The starting design was a 74-residue minibinder that laid two helices and their connecting loop against magnesium-dependent phosphatase-1 from spider mites (Tetranychidae). All structures were predictions, and effects on binding were judged from those models rather than measured.

Target: MKLTSLLRAAGKPRLAMIDLDFTLWPWGVDKFKMVPPYFKKDDGVYDSKGVKMEPFPEAEKALRLIKEHGIDLAAVSRSYYYHGGPVLLFYYGWSELFAHQEVFPARKTHHVTKLHEATGIPYSEMLLFDDEKRNIDDLSPLGVHCVEVNPNQGLTLNLVKKALESFGQLSGDQQQRAKIAG

Starting design: MKHSKEEALEFAKDMVEEMKKIAPVYSEEELKYLKAQRQSQLKSFGDFVDKDDKEAQKALEKAAKTIEKIKKKQ

The two are predicted to dock like this:
């Protein structure tokens, strides 16, 4: 591995944790505004009342952009309707994009702890995309780089690009400070 | 924050019943994927149930075993 490649690798997260509801799609599965069970037809995904379920328009492209940077994806959700998220990921063809799925009703400190234990990835090398400030407030003190998602837009290409650029700047500043101090 | 016994029993029941409902609709590959997700979810939920609540823990374990045996054809 070249020194330059090693330095670039140190400047990006190793894991991106992606919230589901209001991050990938504009609804909450545990609120039942979309009536379960869900099913896939030739032209899309539908709820039980025949309402079409469309994710945010840039969600797939944004997920693929993260993957193209060599960053693993983890789905993280606090939903009490634990079937909904995984089924939607599968129907949209996104399940294969996620190396991990942690969908259970707890504070996201539990989700990130399980991911840390499972992967060995330091919290400071993790990125979170989440629309809820409470989750950001819970994970930021652990050293996770948190990005607030606008729940009216969801995950976008621009948000991902800015998050990766910001992460690289933070990592570079930390390395520079260590050199000066030491 | 622990889940109550009632929450655990309902979760275990719901995990099995929903899997039975959807199993005939999915391909074998899809069903394998959903079973793996449910095993992970049952384990994660169980971590936040009182380990000394034997009824709740047994219900979660039974749900996991039942889900593994569910087949596309009923």
């Amino acid at each position: 591995m070249k020194l330059t490649s090693l330095l670039r690798a140190a400047g990006k997260p190793r894991l991106a944790m992606i919230d589901l509801d209001f991050t990938l799609w504009p609804w909450g599965v545990d609120k039942f505004k979309m009536v379960p069970p869900y099913f896939k037809k030739d032209d899309g995904v539908y709820d039980s009342k025949g309402v079409k379920m469309e994710p945010f328009p840039e969600a797939e492209k944004a997920l693929r952009l993260i993957k193209e940077h060599g960053i693993d994806l983890a789905a993280v959700s606090r939903s009490y309707y634990y079937h909904g998220g995984p089924v939607l990921l599968f129907y949209y063809g996104w399940s294969e994009l996620f190396a991990h799925q942690e969908v259970f009703p707890a504070r996201k400190t539990h989700h990130v702890t399980k991911l840390h234990e499972a992967t060995g990835i330091p919290y400071s090398e993790m990125l979170l995309f989440d629309d809820e400030k409470r989750n950001i407030d819970d994970l930021s003190p652990l050293g996770v780089h948190c990005v607030e998602v606008n729940p009216n837009q969801g995950l976008t290409l621009n948000l991902v690009k800015k998050a990766l650029e910001s992460f690289g700047q933070l990592s570079g500043d930390q390395q520079q400070r260590a050199k000066i101090a030491g | 924050m622990k889940h109550s016994k009632e929450e655990a029993l309902e979760f275990a029941k719901d995990m099995v019943e929903e899997m039975k409902k959807i199993a005939p609709v999915y391909s074998e590959e899809e069903l394998k994927y959903l079973k793996a997700q449910r095993q992970s979810q049952l384990k994660s939920f169980g971590d936040f149930v009182d380990k000394d609540d034997k009824e709740a823990q047994k219900a979660l374990e039974k749900a996991a075993k039942t889900i593994e045996k569910i087949k596309k054809k009923q």

From the binder's first helix, Phe11 and Met15 packed on the target's Tyr82. The binder's Tyr26, Glu30, Tyr33 and Gln37 covered a target helix bearing Pro86, Phe90 and Tyr91. Further along the second helix, Arg38 hydrogen-bonded to the target's His83 and Gln41 to its Tyr82 backbone. The binder's Asp47 formed a salt bridge with Lys114, and Phe48 rested on the target's Phe104, Ala106 and His110.

## Mutant 1: F45Y

F45Y left predicted affinity essentially unchanged. Phe45, in the second helix, had only grazed the target's Pro105, whereas tyrosine packed against it. The added hydroxyl found no hydrogen-bond partner on the target, which may explain the lack of benefit. The starting sequence remained the working design.

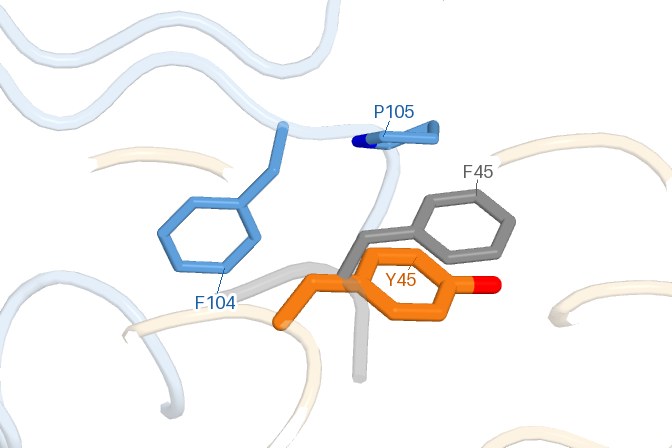
F45Y beside the target's Phe104 and Pro105, with the old side chain gray, the new one orange and target residues blue. Only one of the repeated predictions is pictured each time, with dashes for its possible hydrogen bonds; some don't hold up in repeat predictions, and the text doesn't count them.

## Mutant 2: H3L

H3L produced a large predicted gain. In the binder's N-terminal loop, His3 had made only glancing contact with the target's Tyr80 and Pro105. Leucine packed on the target's His110, while the binder's Met1 settled against Thr109 and Thr113 and hydrogen-bonded to His110 through its backbone. A nonpolar side chain probably helped anchor the loop on this target helix, outweighing the loss of Arg38's bond to His83. This mutant became the working design.

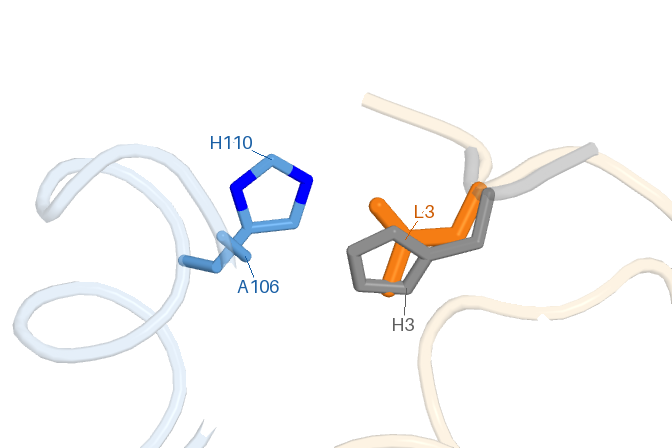
H3L near the target's Ala106 and His110, with the designs superposed.

## Mutant 3: L3M, Q41R, F48L

Together, L3M, Q41R and F48L were predicted to impair binding severely. No reliable complex emerged, so only the former contacts could be read. Leu3 and Phe48 had both packed on the target's His110, and Gln41 had hydrogen-bonded to the backbone of its Tyr82 and Val103. Any of these could have been disturbed, and the mutant was discarded.

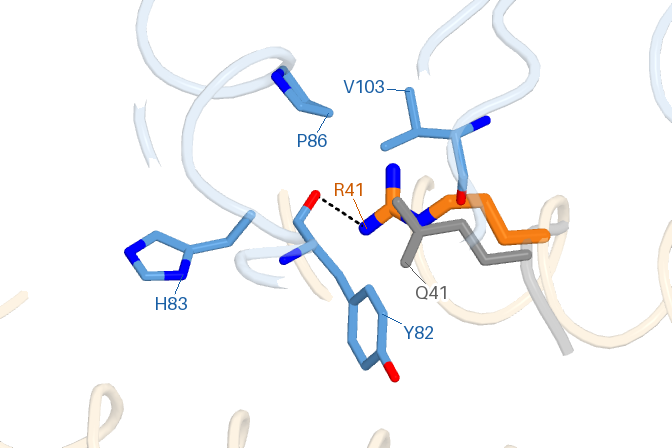
Q41R among the target's Tyr82, His83, Pro86 and Val103.

## Mutant 4: E18R, D47L, F48M

Predicted affinity was much lower with E18R, D47L and F48M, and the binder could not be placed with confidence. Glu18, in the first helix, had hydrogen-bonded to the target's His83 and Tyr82 backbone. Arginine reversed its charge, leucine could not keep Asp47's salt bridge to Lys114, and methionine removed the ring at position 48. Their separate costs were unknown, and none was kept.

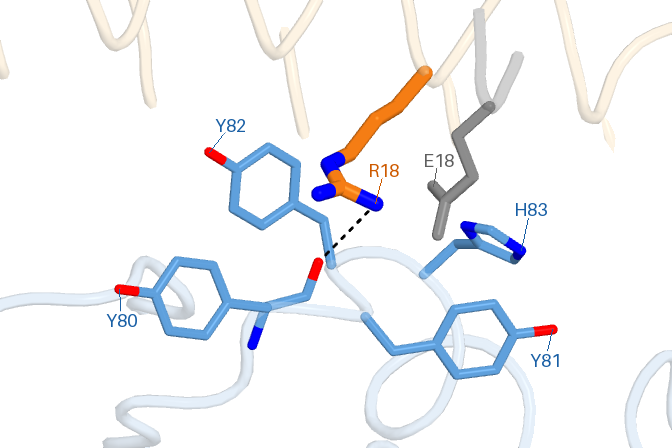
E18R beside the target's Tyr80, Tyr81, Tyr82 and His83.

## Mutant 5: F48L

F48L alone caused a large predicted loss, leaving no dependable binding mode. Phe48 had lain across the target's His110, Thr113 and Lys114. The smaller leucine presumably covered too little of that helix in this sequence context, and the working design retained phenylalanine.

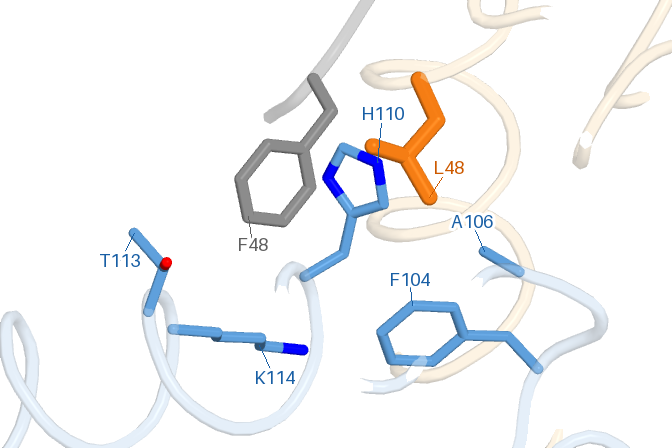
F48L near the target's Phe104, Ala106, His110, Thr113 and Lys114.

## Mutant 6: L3V, E29Q, Q41M

The mutant carrying L3V, E29Q and Q41M underperformed badly in silico, with an uncertain placement. Valine shortened the side chain that had reached the target's His110, glutamine neutralized a residue lying on its Phe90, and methionine removed Gln41's hydrogen-bonding amide. No single cause could be assigned, and the set was dropped.

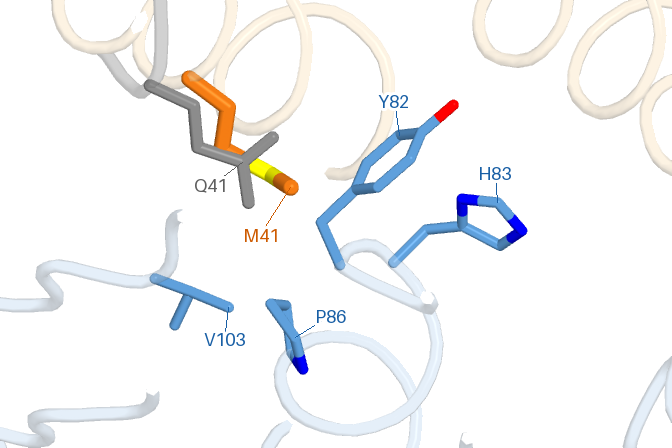
Q41M near the target's Tyr82, His83, Pro86 and Val103.

## Mutant 7: F11K, Y26G, Q41R

Combining F11K, Y26G and Q41R brought a large predicted loss and no credible complex. Phe11 had packed on the target's Tyr82, Phe104 and Pro105, a surface probably ill suited to charged lysine. Glycine erased the side chain with which Tyr26 had engaged the target's His83 and Val87, while arginine put length and charge in place of Gln41's amide. The working design stood.

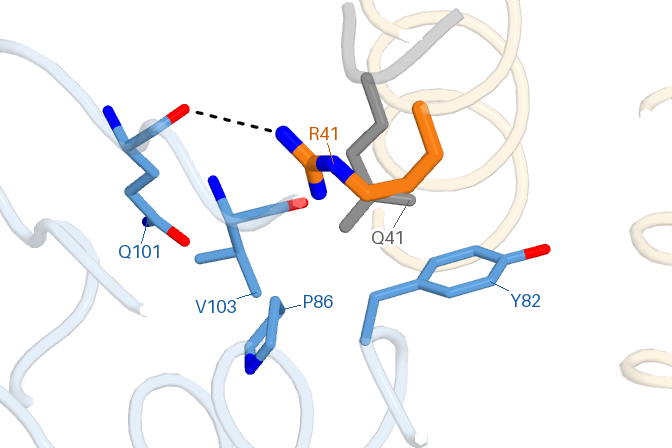
Q41R with the target's Tyr82, Pro86, Gln101 and Val103.

## Mutant 8: Q41M

On its own, Q41M was predicted to impair binding sharply. Methionine still packed on the target's Tyr82 and Val103, but glutamine's hydrogen bonds to their backbones were gone. Covering backbone polar groups without satisfying them is costly, which suggested that packing could not replace the amide here. Gln41 was retained.

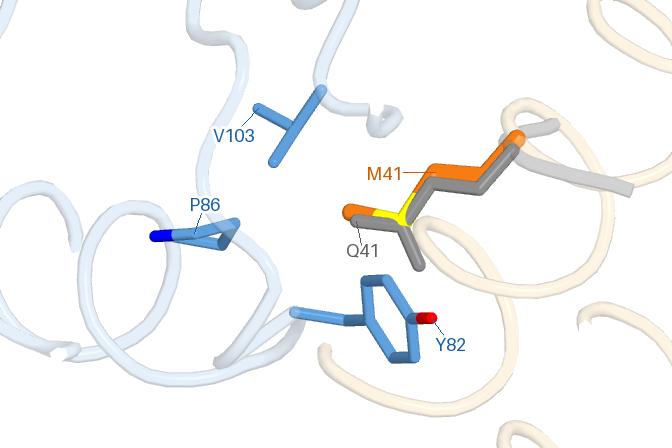
Q41M beside the target's Tyr82, Pro86 and Val103.

## Mutant 9: F11T, I22Y, L34M

With F11T, I22Y and L34M, predicted affinity was far lower and the binder's position unresolved. Threonine offered much less surface to the target's Tyr82, Phe104 and Pro105 than Phe11 had. Ile22 had rested on the target's His83 and Leu34 on its Val87, where bulkier or longer replacements may have fitted poorly. None was carried forward.

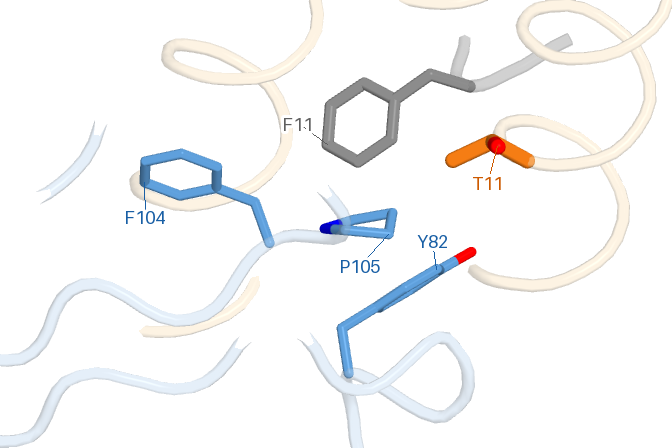
F11T facing the target's Tyr82, Phe104 and Pro105.

## Mutant 10: D14E, L34A, R38F

D14E, L34A and R38F together underperformed by a wide margin in silico and yielded no trustworthy model. Glutamate lengthened a side chain that had packed on the target's Tyr82, and alanine removed most of the one touching Val87. Arg38 had scarcely reached the target's Tyr82 and His83, so it had little contact to lose, though phenylalanine's own effect was unknown. The mutant was set aside.

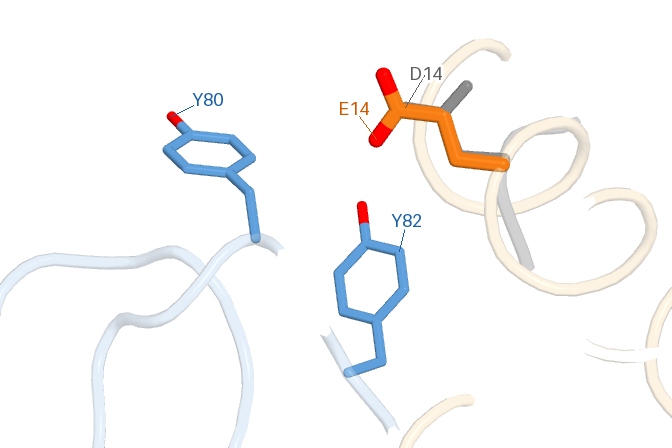
D14E near the target's Tyr80 and Tyr82, with the designs superposed.

## Mutant 11: V25I, R38Y, F48L

The combination of V25I, R38Y and F48L gave a clear predicted gain. Ile25 packed on the target's Pro37, as valine had. Unlike the loosely engaged arginine, Tyr38 packed on the target's Tyr82 and His83 and hydrogen-bonded to the His83 backbone. Leu48 kept only Lys114 of phenylalanine's partners. Elsewhere, Glu18 gained a bond to the His83 backbone, and Gln41 exchanged the Tyr82 backbone for the target's Glu102.

Since F48L had been harmful alone, its companions apparently changed the context enough to accommodate it, although neither could be credited individually. All three mutations entered the working design.

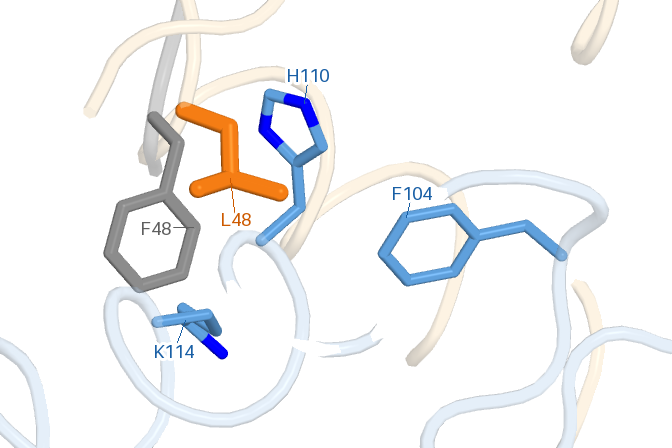
F48L near the target's Phe104, His110 and Lys114, with the designs superposed.

## Mutant 12: Y38S

Y38S made little difference to predicted affinity. Serine gave up the ring's packing but hydrogen-bonded to the target's His83. Around it, the binder's Tyr26 lost contact with His83, Met19 gained it, and Phe11 returned to the target's Tyr82. An aromatic ring thus seemed dispensable here, perhaps because a hydroxyl remained and neighbors compensated. The working design kept Tyr38.

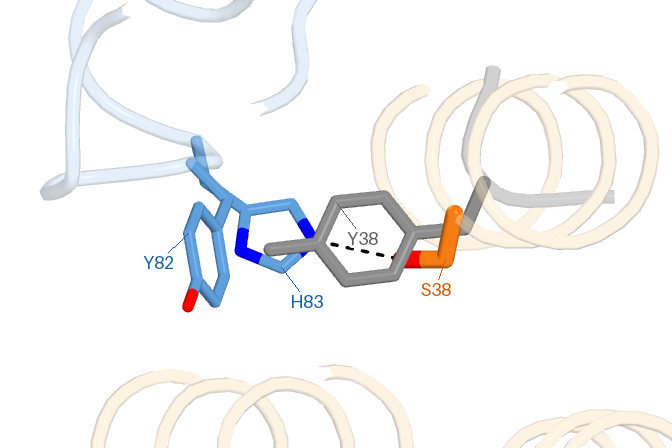
Y38S beside the target's Tyr82 and His83.

## Mutant 13: K2E, L34F, L48R

A large predicted loss followed K2E, L34F and L48R, with no convincing placement. Lys2 had only brushed the target's His110 and Glu117, but glutamate could have been repelled by the latter. Likewise, Arg48 brought positive charge to where leucine had packed on Lys114. Phenylalanine may also have crowded Leu34's site on the target's His83 and Val87. These possibilities were not separated, and the set was rejected.

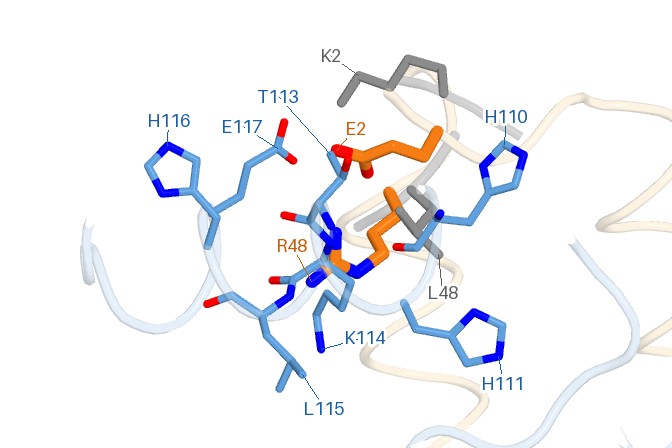
L48R and K2E along the target's His110, Thr113, Lys114 and Glu117, with the designs superposed.

## Mutant 14: E29L, E30Y, Y38F

E29L, E30Y and Y38F were jointly predicted to impair binding greatly, and the modelled complex was unreliable. Both glutamates had packed on the target's Phe90, and Glu30 had also hydrogen-bonded to Tyr91. Phe38 lacked the hydroxyl available for bonding to the target's His83. Added hydrophobicity may not have repaid the lost polar groups, and the working design was unchanged.

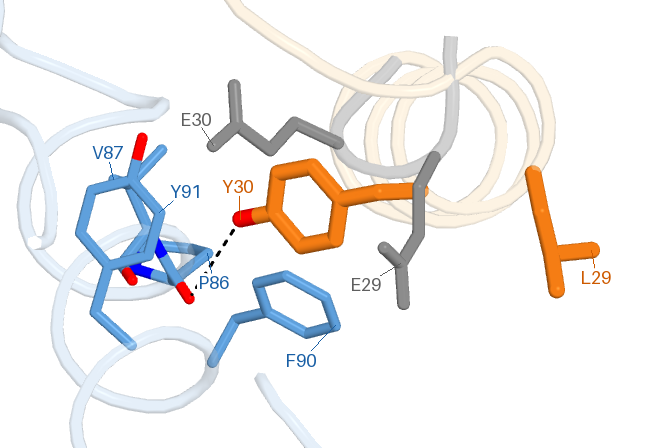
E30Y and E29L near the target's Pro86, Val87, Phe90 and Tyr91.

## Mutant 15: D14E, Y33N, Q37I

Predicted affinity was markedly lower for D14E, Y33N and Q37I, which left the binding mode undefined. Tyr33 had packed on the target's Pro86, Phe90 and Ser95 while hydrogen-bonding to Gln101 and the Pro86 backbone. Asparagine was probably too short to do the same. However, the changes to Asp14, on the target's Tyr82, and Gln37, on its Pro86, could also have contributed. None was adopted.

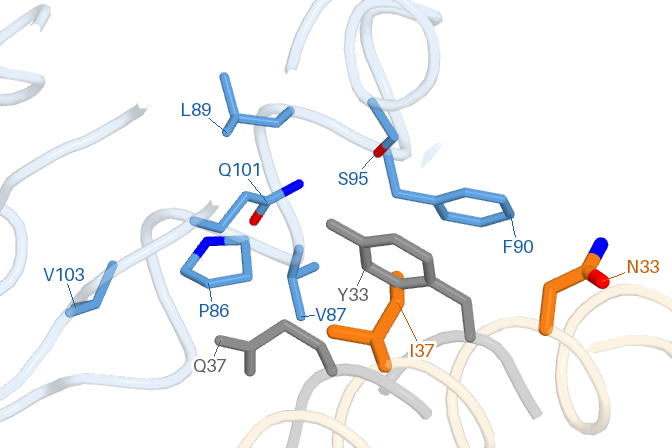
Y33N and Q37I near the target's Pro86, Phe90, Ser95 and Gln101.

## The final design

Mutant 11 was the best overall. Carrying H3L, V25I, R38Y and F48L, it far outperformed the starting design in silico and had a confidently predicted interface.

Final design: MKLSKEEALEFAKDMVEEMKKIAPIYSEEELKYLKAQYQSQLKSFGDLVDKDDKEAQKALEKAAKTIEKIKKKQ

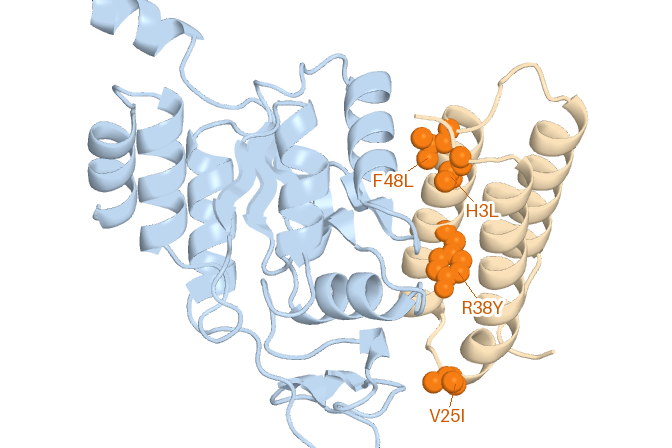
The final complex, with the target pale blue, the binder pale orange and side chains differing from the start as orange spheres.

The predictions favored leucine at binder position 3, packed on the target's His110 and Phe104, and glutamine at 41, hydrogen-bonded to the target's strand at Glu102 and Val103. These preferences had the firmest support, from single mutations. Position 38 accepted tyrosine or serine, each bonding to His83, and position 45 accepted either phenylalanine or tyrosine in the starting background. Leucine at 48 was favorable only in the company of Ile25 and Tyr38.

Less certainly, since they were changed only in groups, the models favored aromatic residues at 11, 26 and 33 to cover the target's Phe104, His83 and Phe90, respectively, and medium aliphatic residues at 22 and 34 against His83 and Val87. They also favored acidic residues at 18, 30 and 47 to pair with the target's His83, Tyr91 and Lys114. The changes to avoid, by these predictions, were replacing hydrogen-bonding groups with purely nonpolar ones, truncating the aromatic anchors, and placing positive charge beside Lys114.